Binding a helical surface on a Thermotogota hydrolase

A phenylalanine lay at the centre of the site on this target, a hydrolase from Thermotogota, or possibly a single domain of one. Around it, helices presented a patch of nonpolar side chains with a largely charged rim. The binder was a 70-residue miniprotein that reached this surface with two helices.

Target sequence: MYIFVDYDGTLVKNSEEKFMKTYFSILSRKVKLPIEKIFNLVMDSIYEITKIEDPSKNLFERFLESISKKTGKSKDYWYNIFLDFYKNEFDELRKIIKVNKKLTNFIKNSNYKFIFASNPLFPEIAVKKRIDFANLSPENFFYIATMENSHYAKPNPKFFAEILEKIGVAADKCLMIGDTENDKASEKVGIKFINVNNFKPELIKIYFEKYFS

Starting binder sequence: SELEKLKKGAKETQKIVNALKKGVKDVTKMMDEIGPTEELEEQFDFLFSQLYHYKKLYNQYMEAIGKAEQ

The predicted pose of the binder on its target:
Amino acid sequence: MYIFVDYDGTLVKNSEEKFMKTYFSILSRKVKLPIEKIFNLVMDSIYEITKIEDPSKNLFERFLESISKKTGKSKDYWYNIFLDFYKNEFDELRKIIKVNKKLTNFIKNSNYKFIFASNPLFPEIAVKKRIDFANLSPENFFYIATMENSHYAKPNPKFFAEILEKIGVAADKCLMIGDTENDKASEKVGIKFINVNNFKPELIKIYFEKYFS
Amino acid sequence: SELEKLKKGAKETQKIVNALKKGVKDVTKMMDEIGPTEELEEQFDFLFSQLYHYKKLYNQYMEAIGKAEQ
Repeated sequence: MYIFVDYDGTLVKNSEEKFMKTYFSILSRKVKLPIEKIFNLVMDSIYEITKIEDPSKNLFERFLESISKKTGKSKDYWYNIFLDFYKNEFDELRKIIKVNKKLTNFIKNSNYKFIFASNPLFPEIAVKKRIDFANLSPENFFYIATMENSHYAKPNPKFFAEILEKIGVAADKCLMIGDTENDKASEKVGIKFINVNNFKPELIKIYFEKYFS
Repeated sequence: SELEKLKKGAKETQKIVNALKKGVKDVTKMMDEIGPTEELEEQFDFLFSQLYHYKKLYNQYMEAIGKAEQ
């Protein structure tokens, strides 16, 4: 049994607005741009890479191309800025993380194969830190979606289809735990969605028993 | 038409986003000049929360426009 797990609103309970405010405040200081400017640049580039499909390039490559074109700064400039940011200043975000202890304890104490299925809008270095902020480790996950290994984002069903193909697993052996309609898109490829607000370890067992019987 | 309503909504939302960007810029500039105060930090928190909300709404309009034009 394989369980796809979202991050924001699922593994962590913090306000998206508070996270993004803190994220962009720190990034603004790092890049020495006004917060409203760096916010707009990043959000426009994220929108572009999620709307326009190009499966020849992963989402990180496409993000760097987009922000490079919008600013006239090289891809290498932005690559080094973001990696250095994620390596160092990104750690400040730990203090605002509120862990969903019920779900993270379930992950640590069960033998299901968990898939980190956050929207893949962070590179691997940041994703590993986000996992650490939730008091988990990469070893708790059978597969981890990142900008570098992904070509599509939720709610595009191809996000889920790409992962299923990479892990070689049928959709009917999978569940998705998340909190939004973006996560419910898993059902378009045959992965049953469970809203985290309805999550109980016993419900997972009951689903497995029904599937097995 | 549905497309024209979407374009009108996007245009109006963009005006709100631009006003909020100016508000965030003005508050952060004041905090740089006189230092953060509880009142200035509360204004910043409100304006950034609104900016985040309306930027997402603008992007939703743009996505819907793109789908309607297909």

Every structure and binding effect described here was computed, and none was measured.

The central phenylalanine was target F39, accompanied by M20, F24, I35 and M43. In the starting model, the binder's second helix covered this patch with F44, F48, L51, Y52 and K55, then ran on toward target Y47. Its first helix set K21, V24 and H-bond-capable K25 against target E36. Both chains had a K21, so the two need to be kept apart. All changes were in the binder, and each mutant was built from the running best, initially the starting design, and compared with it.

1. With Y52->P and E63->Y, the binder was predicted to grip the target far worse. Binder Y52 had hydrogen bonded to target E16 and touched E17, M20, F39 and M43, while binder E63 had made a hydrogen bond with target Y47 involving the backbone. The mutant could not be placed reliably on the target. Proline disrupts helices, which made it the likelier cause, but this pair alone could not separate the changes.

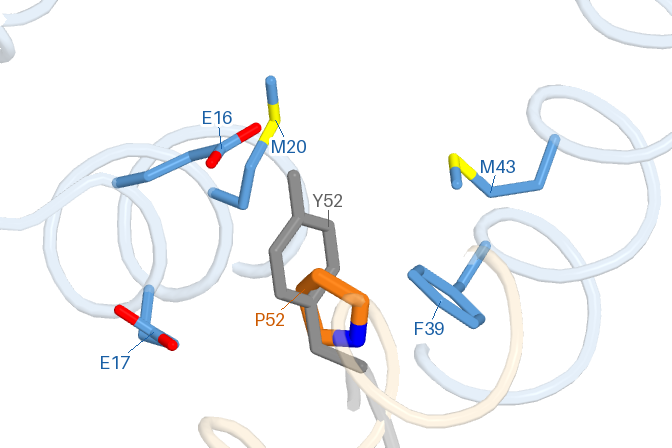
Y52->P, laid onto the earlier design's pose near target E16, E17, M20, F39 and M43, with the old side chain gray, the new one orange and target residues blue. Only one of the repeated predictions is pictured each time, with dashes for its possible hydrogen bonds; the text goes by what most predictions agree on, which may be fewer bonds.

2. For K21->Y, the model indicated impaired binding to the target. In the binder's first helix, lysine and tyrosine both rested against target E36 and N40, so the contacts did not explain the loss. A rigid ring may have suited this polar edge less well than a flexible chain.

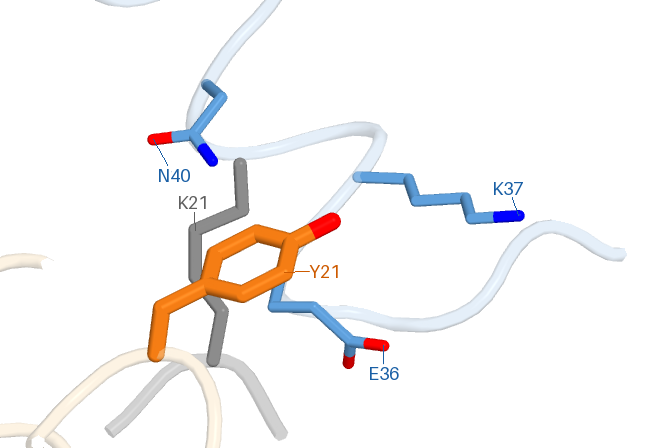
Binder K21->Y beside target E36, K37 and N40.

3. G66->A left predicted binding essentially no different. Neither residue, near the end of the binder's second helix, kept a lasting contact with the target. Alanine generally favors a helix more than glycine does, but no benefit showed here, and the starting design remained the running best.

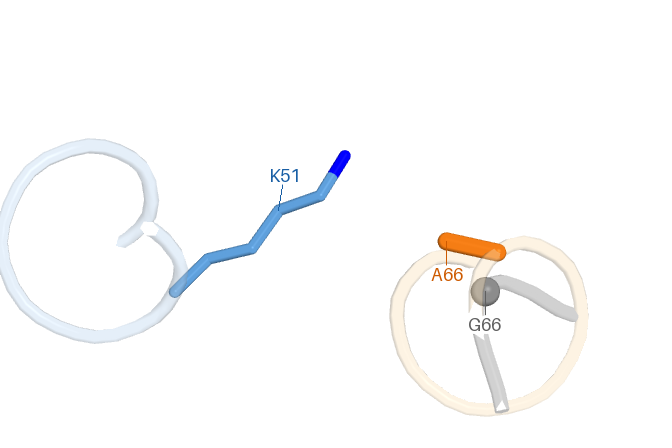
Binder G66->A with target K51.

4. The K25->H mutant, set against the running best, was computed to be a stronger binder. Lysine in the first helix had simply leaned on target E36, whereas histidine kept that contact and added a hydrogen bond. Its shorter, stiffer side chain probably held a donor in a better place for the carboxylate. Although the salt bridge from binder K56 to target E16 was lost, H25 was carried forward.

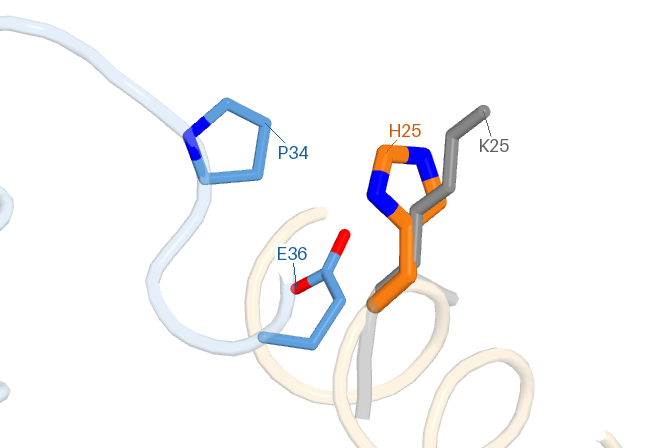
Binder K25->H next to target P34 and E36.

5. With Y52->P alone, the modelled grip on the target was far worse. Binder Y52 had spanned the site from target E16 to F39 and M43, and without it no trustworthy complex emerged. Proline has no backbone NH to donate within a helix and little reach, so it probably both distorted the helix and uncovered the patch. This change could have accounted for mutant 1 by itself.

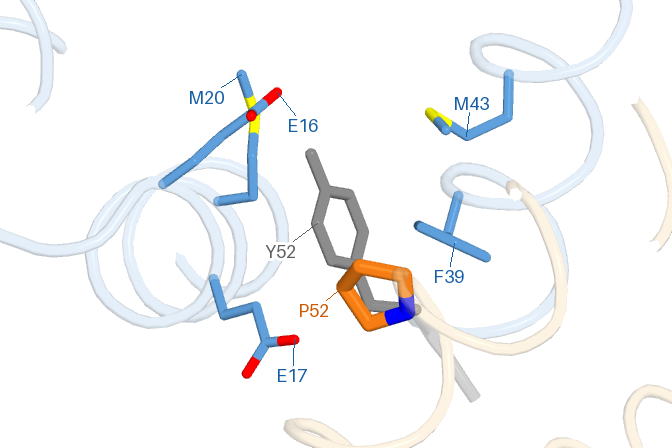
Y52->P laid onto the earlier design's pose, with target E16, E17, M20, F39 and M43.

6. For H25->N with L51->F, the model gave severely impaired binding. Binder N25 still touched target E36 but made no hydrogen bond, and binder F51 reached E36 as well as F39. The K56 salt bridge to target E16 returned, but binder K21, F48 and Y52 lost touch with target N40, F24 and M43, respectively. The larger ring may have shifted the binder, though neither change was tested separately.

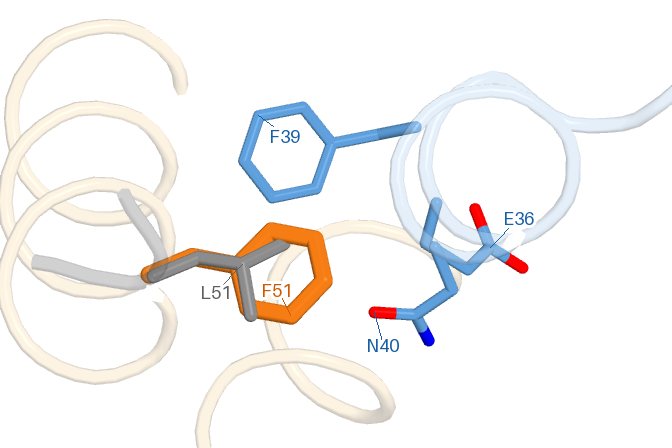
Binder L51->F among target E36, F39 and N40.

7. L51->A made predicted binding much weaker. Leucine in the binder's second helix had lain against the ring of target F39, which alanine only grazed. The likely cost was a gap in the nonpolar centre of the interface. A residue with few partners could evidently still matter greatly.

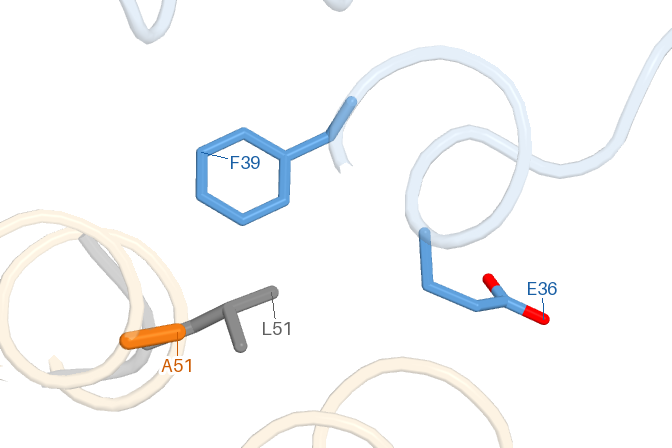
Binder L51->A beside target E36 and F39.

8. The F48->K mutant was predicted to be a far weaker binder than the running best. Binder F48 had nestled among target M20, K21, F24, I35 and F39, and the lysine version found no dependable position on the target. Presumably a charge was costly to bury in this greasy hollow, especially next to the target's own K21.

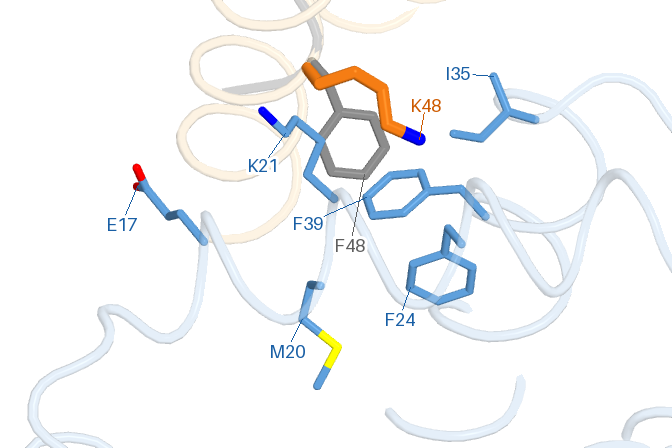
F48->K laid onto the earlier design's pose, with target E17, M20, K21, F24, I35 and F39.

9. With N59->F, the binder was expected to grip the target better. Asparagine, farther along the second helix, had touched only target Y47, while phenylalanine met both Y47 and M43. An aromatic ring is a good partner for both tyrosine and methionine, and it probably extended the buried nonpolar surface. F59 joined H25 in the running best.

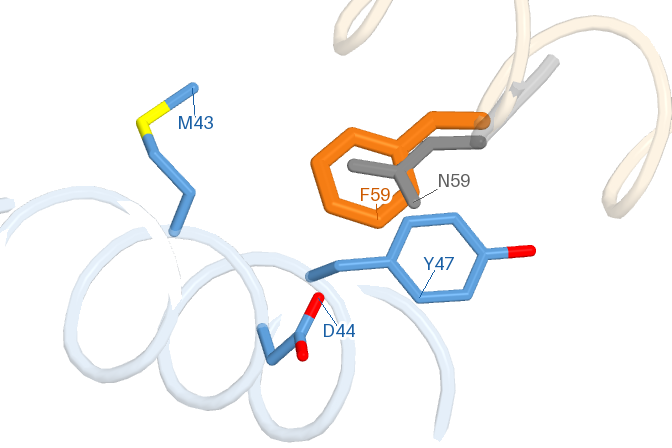
Binder N59->F near target M43, D44 and Y47.

10. For F59->Y, the model showed roughly unaltered binding. Tyrosine kept the contacts with target M43 and Y47 and added hydrogen bonds to the D44 side chain and the backbone of M43 and D44. Meanwhile, binder K55 lost contact with M43. That loss, or the cost of stripping water from the hydroxyl, may have offset the new bonds. F59 stayed.

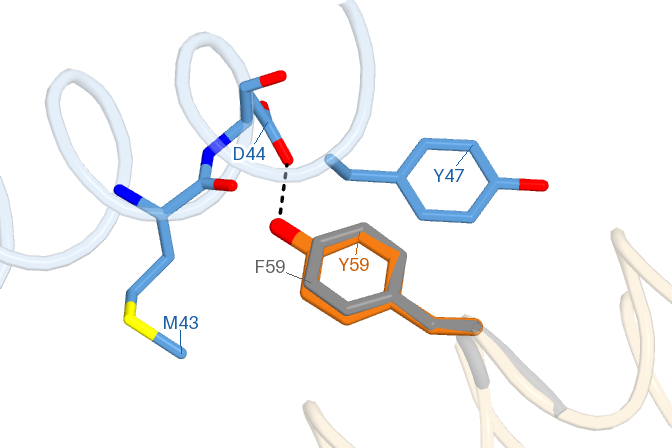
Binder F59->Y near target M43, D44 and Y47.

11. Y52->E together with M62->H made computed binding much weaker. Binder Y52 had covered the middle of the site and M62 had rested on target Y47, but the mutant gave no reliable arrangement to inspect. A carboxylate at 52 would have faced acidic target E16 and E17 as well as nonpolar M20 and F39. That was a plausible cause, although M62->H could not be excluded.

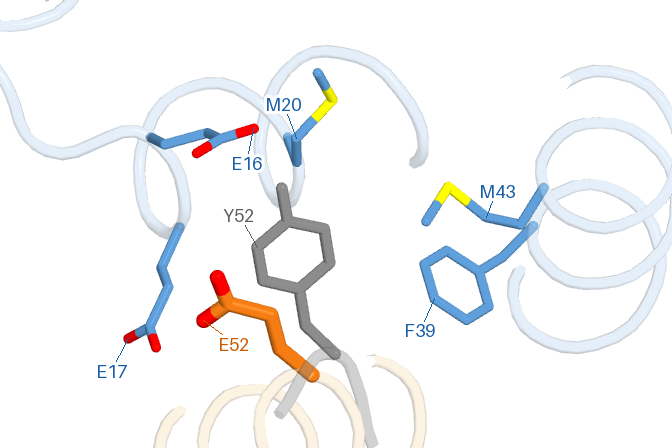
Y52->E laid onto the earlier design's pose, with target E16, E17, M20, F39 and M43.

12. The mutant carrying F48->D and Y52->F was a far weaker binder than the running best in the prediction. These neighbouring binder rings had shared target M20 and F39, and after the changes the placement of the binder was uncertain. Aspartate is short and charged, so it seemed ill suited to the hollow that had also rejected lysine. This mutant did not separate its effect from that of the missing hydroxyl at 52.

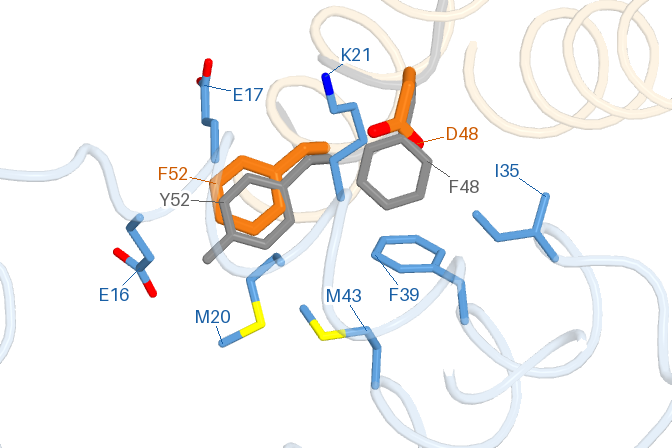
F48->D and Y52->F laid onto the earlier design's pose, with target E16, E17, M20, K21, I35, F39 and M43.

13. With V24->Y, the predicted grip was far worse. Binder V24 had touched target E36, and tyrosine also reached I35, while binder L51 and K55 gained contacts with target E36 and N40, respectively. However, binder H25 lost E36 entirely, hydrogen bond included, and binder K21 lost N40. The bulky ring seemed to have wedged the first helix out of position.

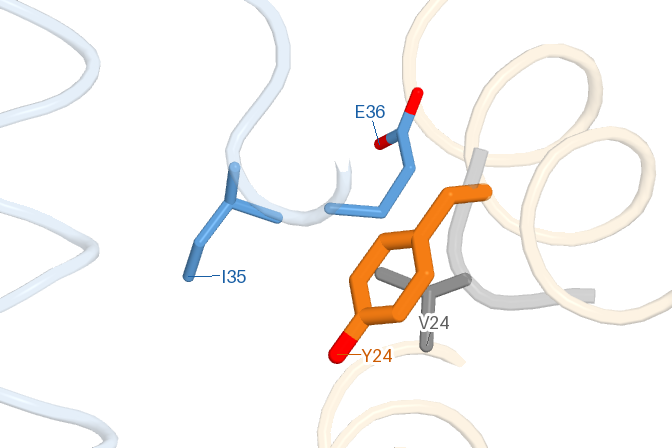
Binder V24->Y against target I35 and E36.

14. For Y52->F alone, the model reported practically unaltered binding. Phenylalanine still lay against target E16, E17, M20 and F39, giving up the hydrogen bond to E16 and the contact with M43. The hydroxyl therefore appeared dispensable, which pointed to F48->D as the damaging change in mutant 12. The running best kept Y52.

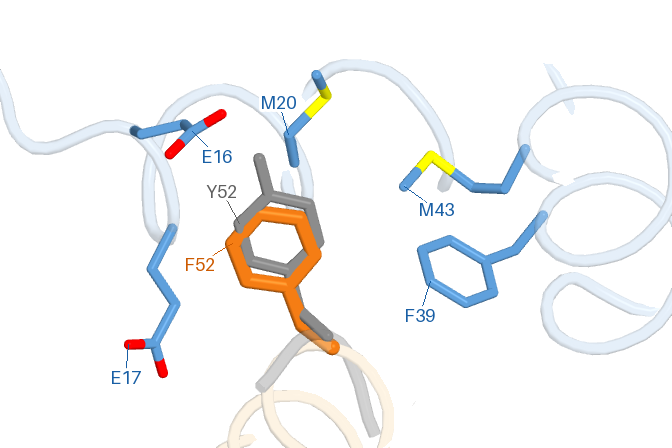
Binder Y52->F with target E16, E17, M20, F39 and M43.

15. E63->W left expected binding about the same. In the running best, binder E63 had a salt bridge to target K51 as well as its backbone hydrogen bond with Y47. Tryptophan made neither and only brushed Y47. Such bonds at an exposed edge compete with water, which may explain why they counted for little.

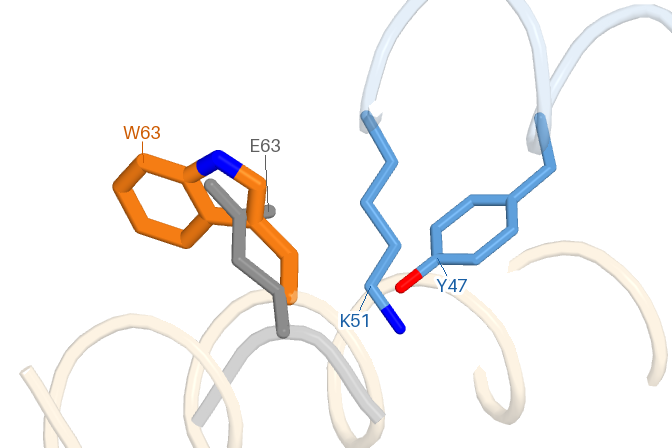
Binder E63->W near target Y47 and K51.

16. The E63->Q mutant was modelled as roughly equivalent in binding to the running best. Glutamine preserved the backbone hydrogen bond with target Y47 but, being neutral, formed no salt bridge to K51. This again suggested that the charge mattered little, and E63 was retained.

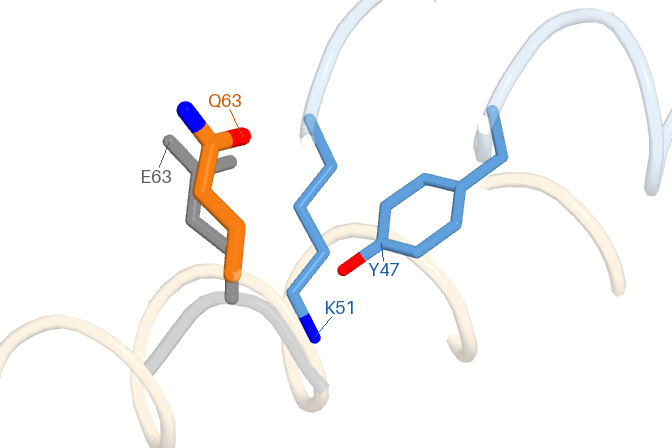
Binder E63->Q near target Y47 and K51.

17. With K21->M and Y52->L, the binder was predicted to grip the target better. Binder M21 touched target E36 and N40, as lysine had. Binder L52 kept contact with target E16, E17, M20 and F39, but lost M43 and the hydrogen bond to E16. The contacts offered no clear reason for the gain. Methionine's uncharged, flexible chain or leucine's helix preference may have helped, but neither change was tried alone. Both were carried forward.

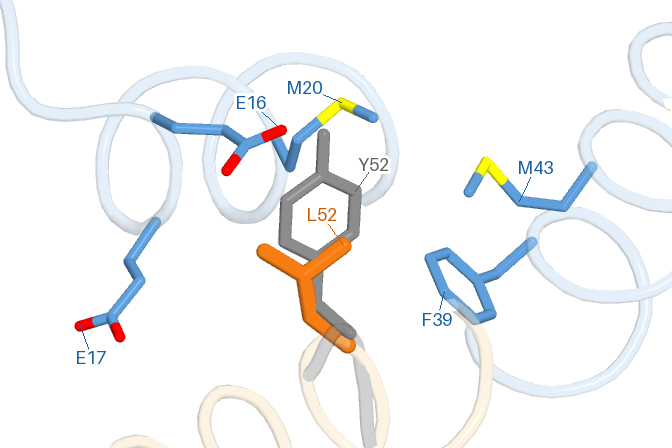
Binder Y52->L with target E16, E17, M20, F39 and M43.

The best design overall was mutant 17, which combined K21->M, K25->H, Y52->L and N59->F and was predicted to bind far better than the start. In its confidently modelled interface, binder S49 also hydrogen bonded to target E17, and the salt bridge between binder K56 and target E16 was present.

Final binder sequence: SELEKLKKGAKETQKIVNALMKGVHDVTKMMDEIGPTEELEEQFDFLFSQLLHYKKLYFQYMEAIGKAEQ

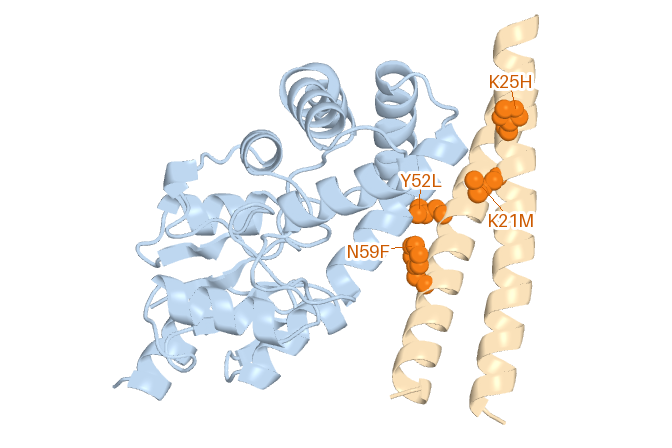
The whole final complex, with the target pale blue, the binder pale orange and the side chains that differ from the start as orange spheres.

The predictions favored, above all, nonpolar cover for the patch around target F39. In the binder, that meant phenylalanine at 48, leucine at 51 and a sizeable hydrophobic residue at 52, where tyrosine, phenylalanine and, alongside M21, leucine all served. An aromatic ring at 59 suited target M43 and Y47. Facing target E36, the models favored histidine at 25, compact valine at 24 and a flexible chain at 21. Binder 63 and 66 tolerated the single changes tried, while F44, D45 and K55 contacted the target but were never varied.

The predictions argued against charge at binder 48, alanine at 51, proline at 52 and tyrosine at 21 or 24. Glutamate at 52 and phenylalanine at 51 were also suspect, though each appeared only alongside another change.